Researcher: The target is acyl carrier protein from Gammaproteobacteria: MEKYSIAQQALLAEVGRILDEPDIRPTDHFIELGGNSMLALQVASMLKEQQIEINVAQLLGDRLENVFIEFTETQLESCE

The starting design is an antibody Fv: VH: EVKLHQSGAELVNPGASVKISCKAPGYNIDKIIVEWVKQRPGHGLEWIGEISARFDATNYNEKFKDKATFTADTSSNTAYMQLSSLTSDDSAVYYCAKGWIKYWGQGTTVTVSS VL: DIELTQSPSSMYASLGERVTITCKASQDVKKYLNWFQQKPGKSPKTLIYHATRLADGVPSRFSGSGSGQDYSLIISSLEFEDMGIYYCLQANRVPFTFGGGTKLELK

A model of the two together, with the target as the first chain:
């Protein structure tokens, strides 16, 4: 995961955790690793708790390194 | 209002260390990624690195790997950058930032004297 | 490291003029490209993030465009308060890198 930001590495780590796959590479495809739409929503939900949003359609259809990552603007903890 | 708030200016001797703090009121430090940036006259802006307390992860720019150390203290909700073995080249304004460097702190001026 | 080349390095422009500042990356940065304005003695202020998105509180005369390696910041009608130094930043790969800056001065 050298040359990738912490946010990009967090996506790879969460994918690996949810799929129980220890050797996720940025060039891998989520579906080819055994992912599906329900698992993709779990990945997105877990990352959103850390103010990291991902494009779920890209997670399902593109290399992990190409999944668009954005930070949320909301202060969810302070707004209860 | 929510802002990144940094510790105050530092005037220090060569060879010493300083520790700059960064707070983000309204956010838990363990739910953001903090970026650190250096600005010197004539050298522009340089990314020092980033830290996440939640992911227990850091990235350092190779240029600063032996100069800067990042920590985060969740009990005080504060991120820190320590600069060691200070020289005149370390005299600069240092910023913390978050959100792909979308939100900036006010900056901390470090001046290394002789 | 990804190099960002800003053009021009400095410029003069008149009030009401359309101003375009460019940032060319040495490789595709996939729209992880921000623009900042900095005035003397102040911290940078984010104008544009993710290549095209206007930051909160920034006047609509500012806009961003581009993709891949080529990005632009546009000021549709220059105002006196727009003088300062403008920087781009890429955040697609570490180390994050900044452009060298563009100094914008009133003619």

How does it sit?

Modeller: All structures and outcomes here are inferred from predictions, not measured. Numbering runs sequentially along each chain. VH CDR-H2 gathers around target Ile6 and reaches Gln50, while CDR-H3 meets target Phe71 and Glu73. VL CDR-L3 lies along target Lys3 to Ser5, and the other VL loops cover target Asn66 to Glu70.

Researcher: The first trial is VH Trp100Gly. The tryptophan rests against target Ser5, Ala7, Ile69 and Phe71. Is complex formation favoured or disfavoured?

Modeller: Favoured, as predicted, and this becomes the template, our running best. Glycine only grazes target Phe71, and VH Lys102 leaves target Glu73. Lost contacts don't explain a gain, but the bulky ring may have crowded the interface.

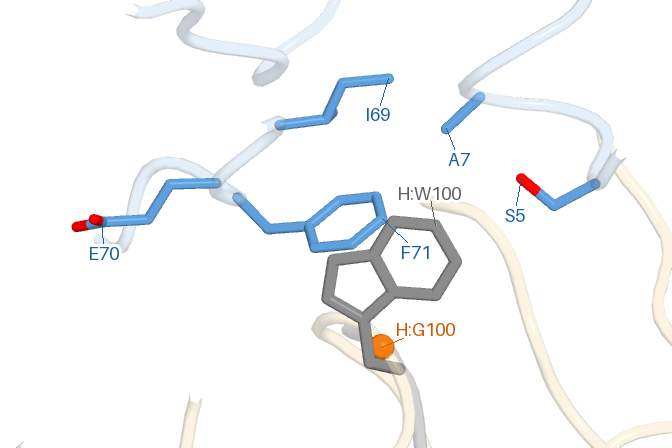
VH Trp100Gly beside target Ser5, Ala7, Ile69 and Phe71, with the old side chain gray, the new orange and the target's residues blue. Each close-up shows one of several predicted models, with close polar atoms joined by dashes; only those that persist from model to model count as bonds in the text.

Researcher: VH Glu50 touches target Ile6 and hydrogen-bonds to its backbone. VL Tyr32 lies against target Phe68 and bonds to the backbone of Val67 and Ile69. Verdict on VH Glu50Lys + VL Tyr32Phe?

Modeller: Predicted to be severely detrimental. No reliable pose emerges. Lysine cannot accept a hydrogen bond as glutamate does, and phenylalanine lacks the hydroxyl, so either could remove an anchor.

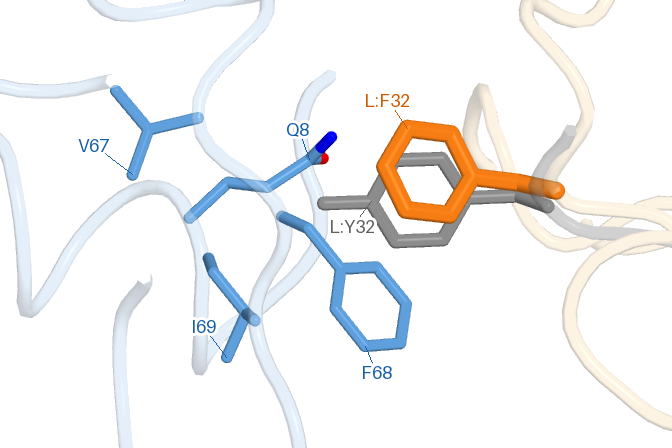
VL Tyr32Phe laid onto the template's pose, near target Val67, Phe68 and Ile69.

Researcher: VH Ser52 also touches target Ile6, alongside VH Glu50. Does VH Glu50Asp + Ser52Thr weaken or strengthen the grip?

Modeller: It greatly weakens the predicted grip, and the pose is again uncertain. Aspartate keeps the charge but may fall short of the target backbone, while threonine's extra methyl may crowd target Ile6. The pair doesn't separate these possibilities.

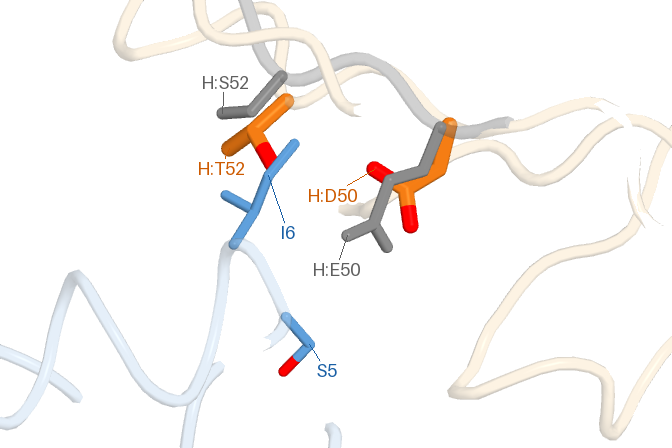
VH Glu50Asp + Ser52Thr laid onto the template's pose, near target Ser5 and Ile6.

Researcher: VH Ile33 contacts target Ile6, Ala7 and Phe71. Give me a call on VH Ile33Leu + Ser52Tyr, which also replaces that serine beside target Ile6: keep, cut or indifferent?

Modeller: Cut; predicted binding worsens. Leucine loses target Ala7. Tyrosine stays on target Ile6 and bonds to the Gln50 backbone, but hydrogen bonds from VH Lys31 and Tyr103 disappear. Reshaping this snug patch may displace its neighbours.

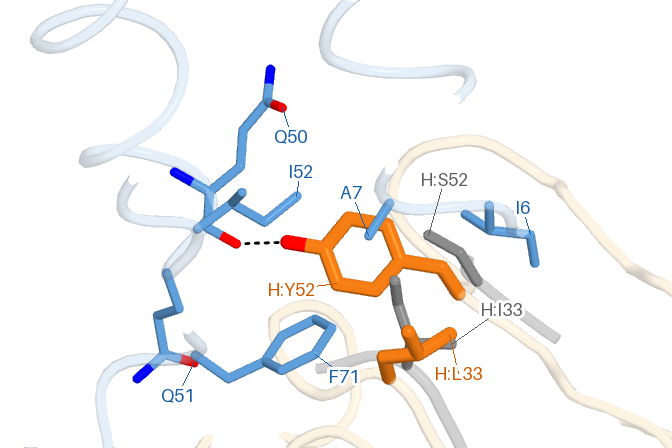
VH Ile33Leu + Ser52Tyr among target Ile6, Ala7, Gln50 and Phe71.

Researcher: VH Arg54 touches and hydrogen-bonds to target Gln50, and VH Gly99 brushes target Phe71. Does VH Arg54Gln + Gly99Arg favour the complex?

Modeller: The prediction strongly disfavours it. Glutamine keeps the contact without the bond. The new arginine reaches target Ser5 and Phe71, yet the same VH Lys31 and Tyr103 bonds vanish. It may be too large here, though the other mutation could contribute.

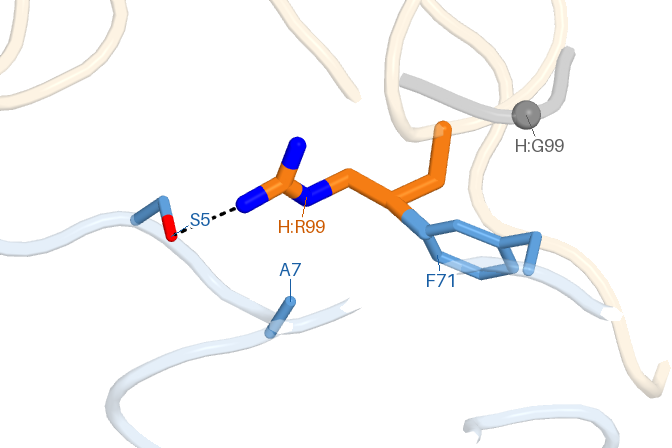
VH Gly99Arg near target Ser5, Ala7 and Phe71.

Researcher: VL Lys30 hydrogen-bonds to target Asn66. Verdict on VL Lys30Arg?

Modeller: Neutral in the prediction, so the template stands. Arginine lies against target Asn66 and bonds to the backbone there and at Glu65. Either long, basic side chain seems adequate.

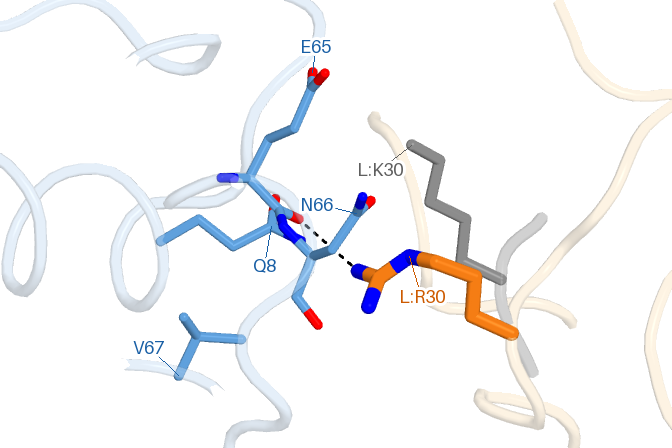
VL Lys30Arg beside target Glu65 and Asn66.

Researcher: VH Tyr27 leans on target Glu73 and bonds to its backbone. Does VH Tyr27Thr weaken or strengthen the grip?

Modeller: Neither; the computed grip is essentially unchanged, and tyrosine stays. Threonine makes no lasting contact, and the VH Lys31 and Tyr103 bonds go too. These contacts appear dispensable, so losing those two bonds probably doesn't explain the earlier setbacks.

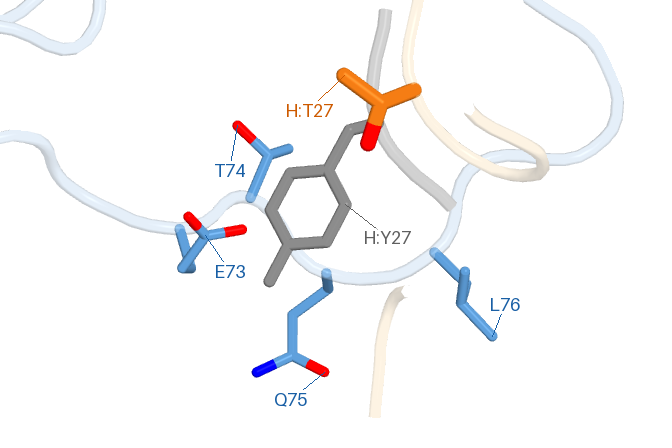
VH Tyr27Thr near target Glu73 and Gln75.

Researcher: VL Arg93 forms salt bridges with target Glu2 and Glu65, and both touches and bonds to Tyr4. Your call on VL Arg93Lys?

Modeller: Indifferent; predicted binding is flat, and arginine stays. Lysine retains only the contact with target Tyr4. The specific bridges seem optional, at least while a long, positive side chain remains.

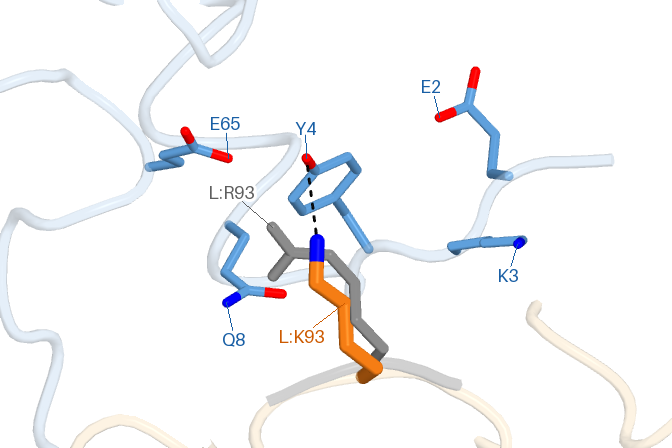
VL Arg93Lys near target Glu2, Tyr4 and Glu65.

Researcher: VH Thr58 only skims target Ile6. Is the complex favoured by VH Thr58Ile?

Modeller: Predicted formation is unaffected, so we retain threonine. Isoleucine is just as marginal a contact, and added hydrophobicity presumably does little without a surface to cover.

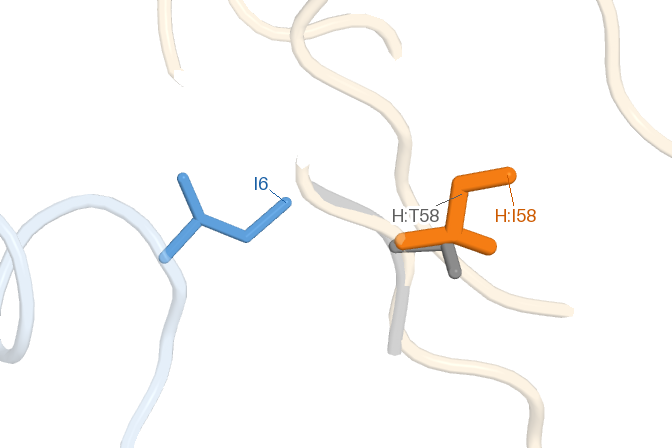
VH Thr58Ile near target Ile6.

Researcher: VH Ala57 touches target Ile6, and VL Arg53 pairs with target Glu70. Verdict on VH Ala57Leu + VL Arg53Lys?

Modeller: Predicted to be beneficial, and both enter the template. Leucine spans target Ile6 and Gln9, lysine preserves the salt bridge, and VL His50 now meets target Glu70 too. Fuller coverage of the target helix is a plausible reason, but neither mutation is isolated.

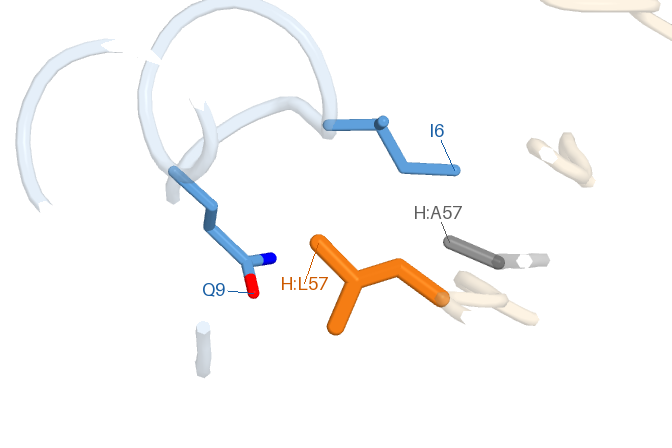
VH Ala57Leu beside target Ile6 and Gln9.

Researcher: With VH Leu57 on target Ile6 and Gln9, what does VH Leu57Tyr do to the grip?

Modeller: It weakens the modelled grip, so leucine stays. Tyrosine touches the same residues, leaving no obvious explanation in the contacts. A flat, rigid ring may fit less well than a branched aliphatic chain.

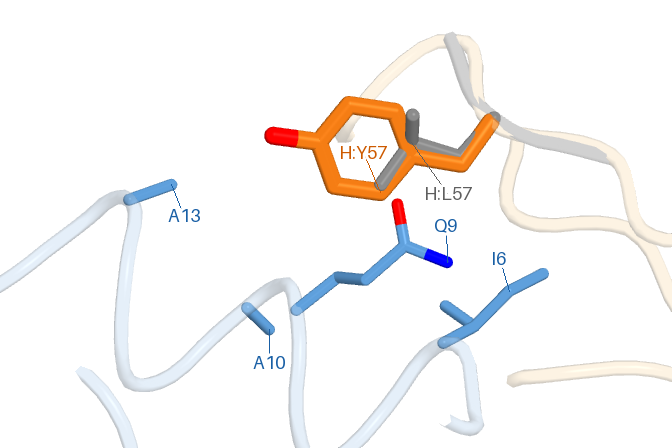
VH Leu57Tyr beside target Ile6, Gln9 and Ala10.

Researcher: VL Tyr32 contacts target Phe68 and bonds to the Ile69 backbone. VL Arg93 currently touches target Tyr4 and pairs with Glu65. Keep or cut VL Tyr32Asn + Arg93Tyr?

Modeller: Cut; binding is expected to worsen. Asparagine still touches target Phe68 but loses the bond, and the new tyrosine finds no stable partner. Backbone bonds from VL Asn92 to target Gln8 and VL Val94 to target Lys3 also disappear. Either mutation could be loosening the VL side.

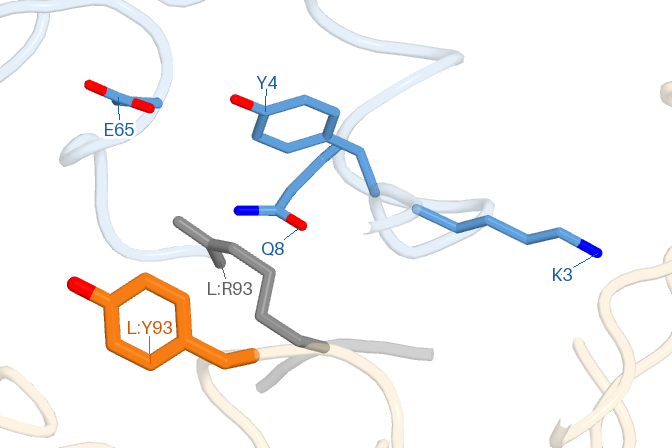
VL Arg93Tyr near target Tyr4 and Glu65.

Researcher: VH Gly99 makes only glancing contact with target Phe71. Is the complex favoured or disfavoured by VH Gly99Ser?

Modeller: Favoured in the prediction, giving a new template. Serine settles against target Phe71 and hydrogen-bonds to Glu73. That glutamate also gains a salt bridge from VH Lys98 and contact with VH Tyr27. A small hydroxyl side chain probably organises this corner without the bulk of arginine.

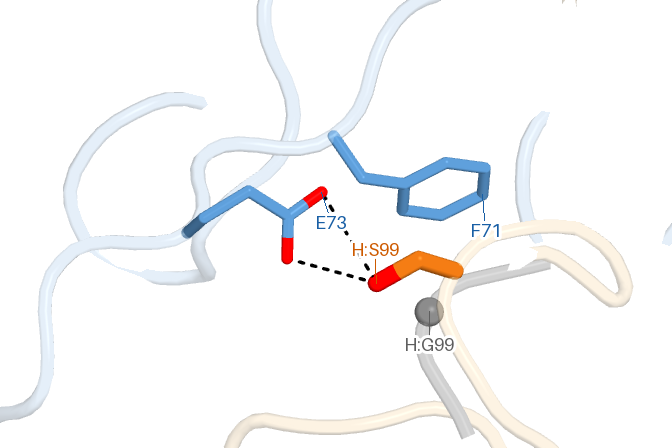
VH Gly99Ser beside target Phe71 and Glu73.

Researcher: VH Ser99 now holds target Phe71 and Glu73, while VL Arg93 touches target Tyr4 and bridges to Glu2 and Glu65. Verdict on VH Ser99Gly + VL Arg93Ile?

Modeller: Predicted to be detrimental, so neither is adopted. Glycine gives up the hydrogen bond, and isoleucine merely brushes target Lys3. Undoing the serine's gain could account for the decline, so isoleucine's share is unclear.

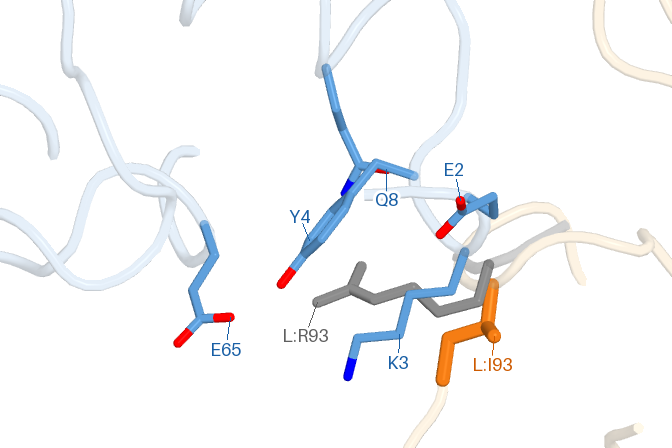
VL Arg93Ile near target Glu2, Lys3, Tyr4 and Glu65.

Researcher: VH Arg54 rests on target Gln50, and VH Phe55 on target Ala10, Gln50 and Ile52. Does VH Arg54His + Phe55Tyr weaken or strengthen the grip?

Modeller: It strengthens the predicted grip, and both join the template. Histidine stays on target Gln50. Tyrosine keeps target Ala10 and Gln50, leaves Ile52, and hydrogen-bonds to Glu14. A hydroxyl reaching a carboxylate is an attractive explanation, though histidine may contribute.

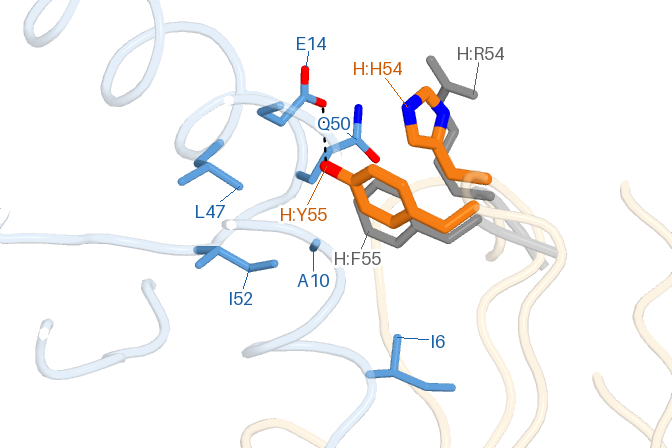
VH Arg54His + Phe55Tyr near target Ala10, Glu14, Gln50 and Ile52.

Researcher: VH Ile32 scarcely reaches target Gln51. Your call on VH Ile32Leu?

Modeller: Indifferent; computed binding is level, and isoleucine stays. Leucine is equally peripheral, and the contact shifts elsewhere appear to matter little.

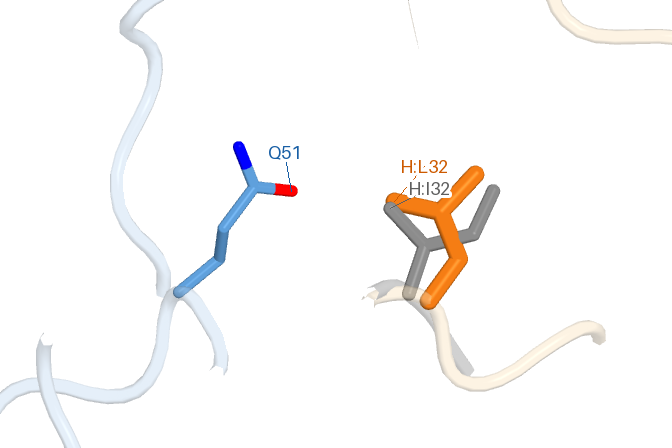
VH Ile32Leu near target Gln51.

Researcher: Which design is best overall?

Modeller: The one carrying VH Arg54His + Phe55Tyr + Ala57Leu + Gly99Ser + Trp100Gly and VL Arg53Lys. It is predicted to bind far better than the start, with a confidently modelled interface: VH: EVKLHQSGAELVNPGASVKISCKAPGYNIDKIIVEWVKQRPGHGLEWIGEISAHYDLTNYNEKFKDKATFTADTSSNTAYMQLSSLTSDDSAVYYCAKSGIKYWGQGTTVTVSS VL: DIELTQSPSSMYASLGERVTITCKASQDVKKYLNWFQQKPGKSPKTLIYHATKLADGVPSRFSGSGSGQDYSLIISSLEFEDMGIYYCLQANRVPFTFGGGTKLELK

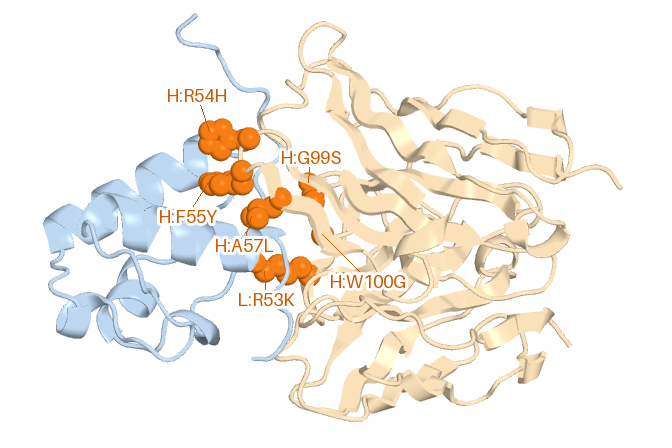
The final complex, target pale blue and binder pale orange, with side chains that differ from the start as orange spheres.

Researcher: What does this target want from a binder?

Modeller: The predictions favour a close fit around target Ile6, with VH Ile33, Glu50 and a small Ser52, plus aliphatic leucine rather than tyrosine at VH 57. Near target Phe71 and Glu73 they favour small residues: serine at VH 99 to donate a hydrogen bond, and glycine at VH 100. VH His54 and Tyr55 together suit target Gln50 and Glu14.

On the VL side, they support keeping Tyr32 against target Phe68 and the Ile69 backbone, the backbone bonds of Asn92 and Val94, and basic residues at 30, 53 and 93. They argue against bulk at VH 52, 99 and 100 and against replacing VH Glu50 or VL Tyr32, though most of those warnings rest on paired mutations. The swaps at peripheral VH 27, 32 and 58 offer no predicted gain.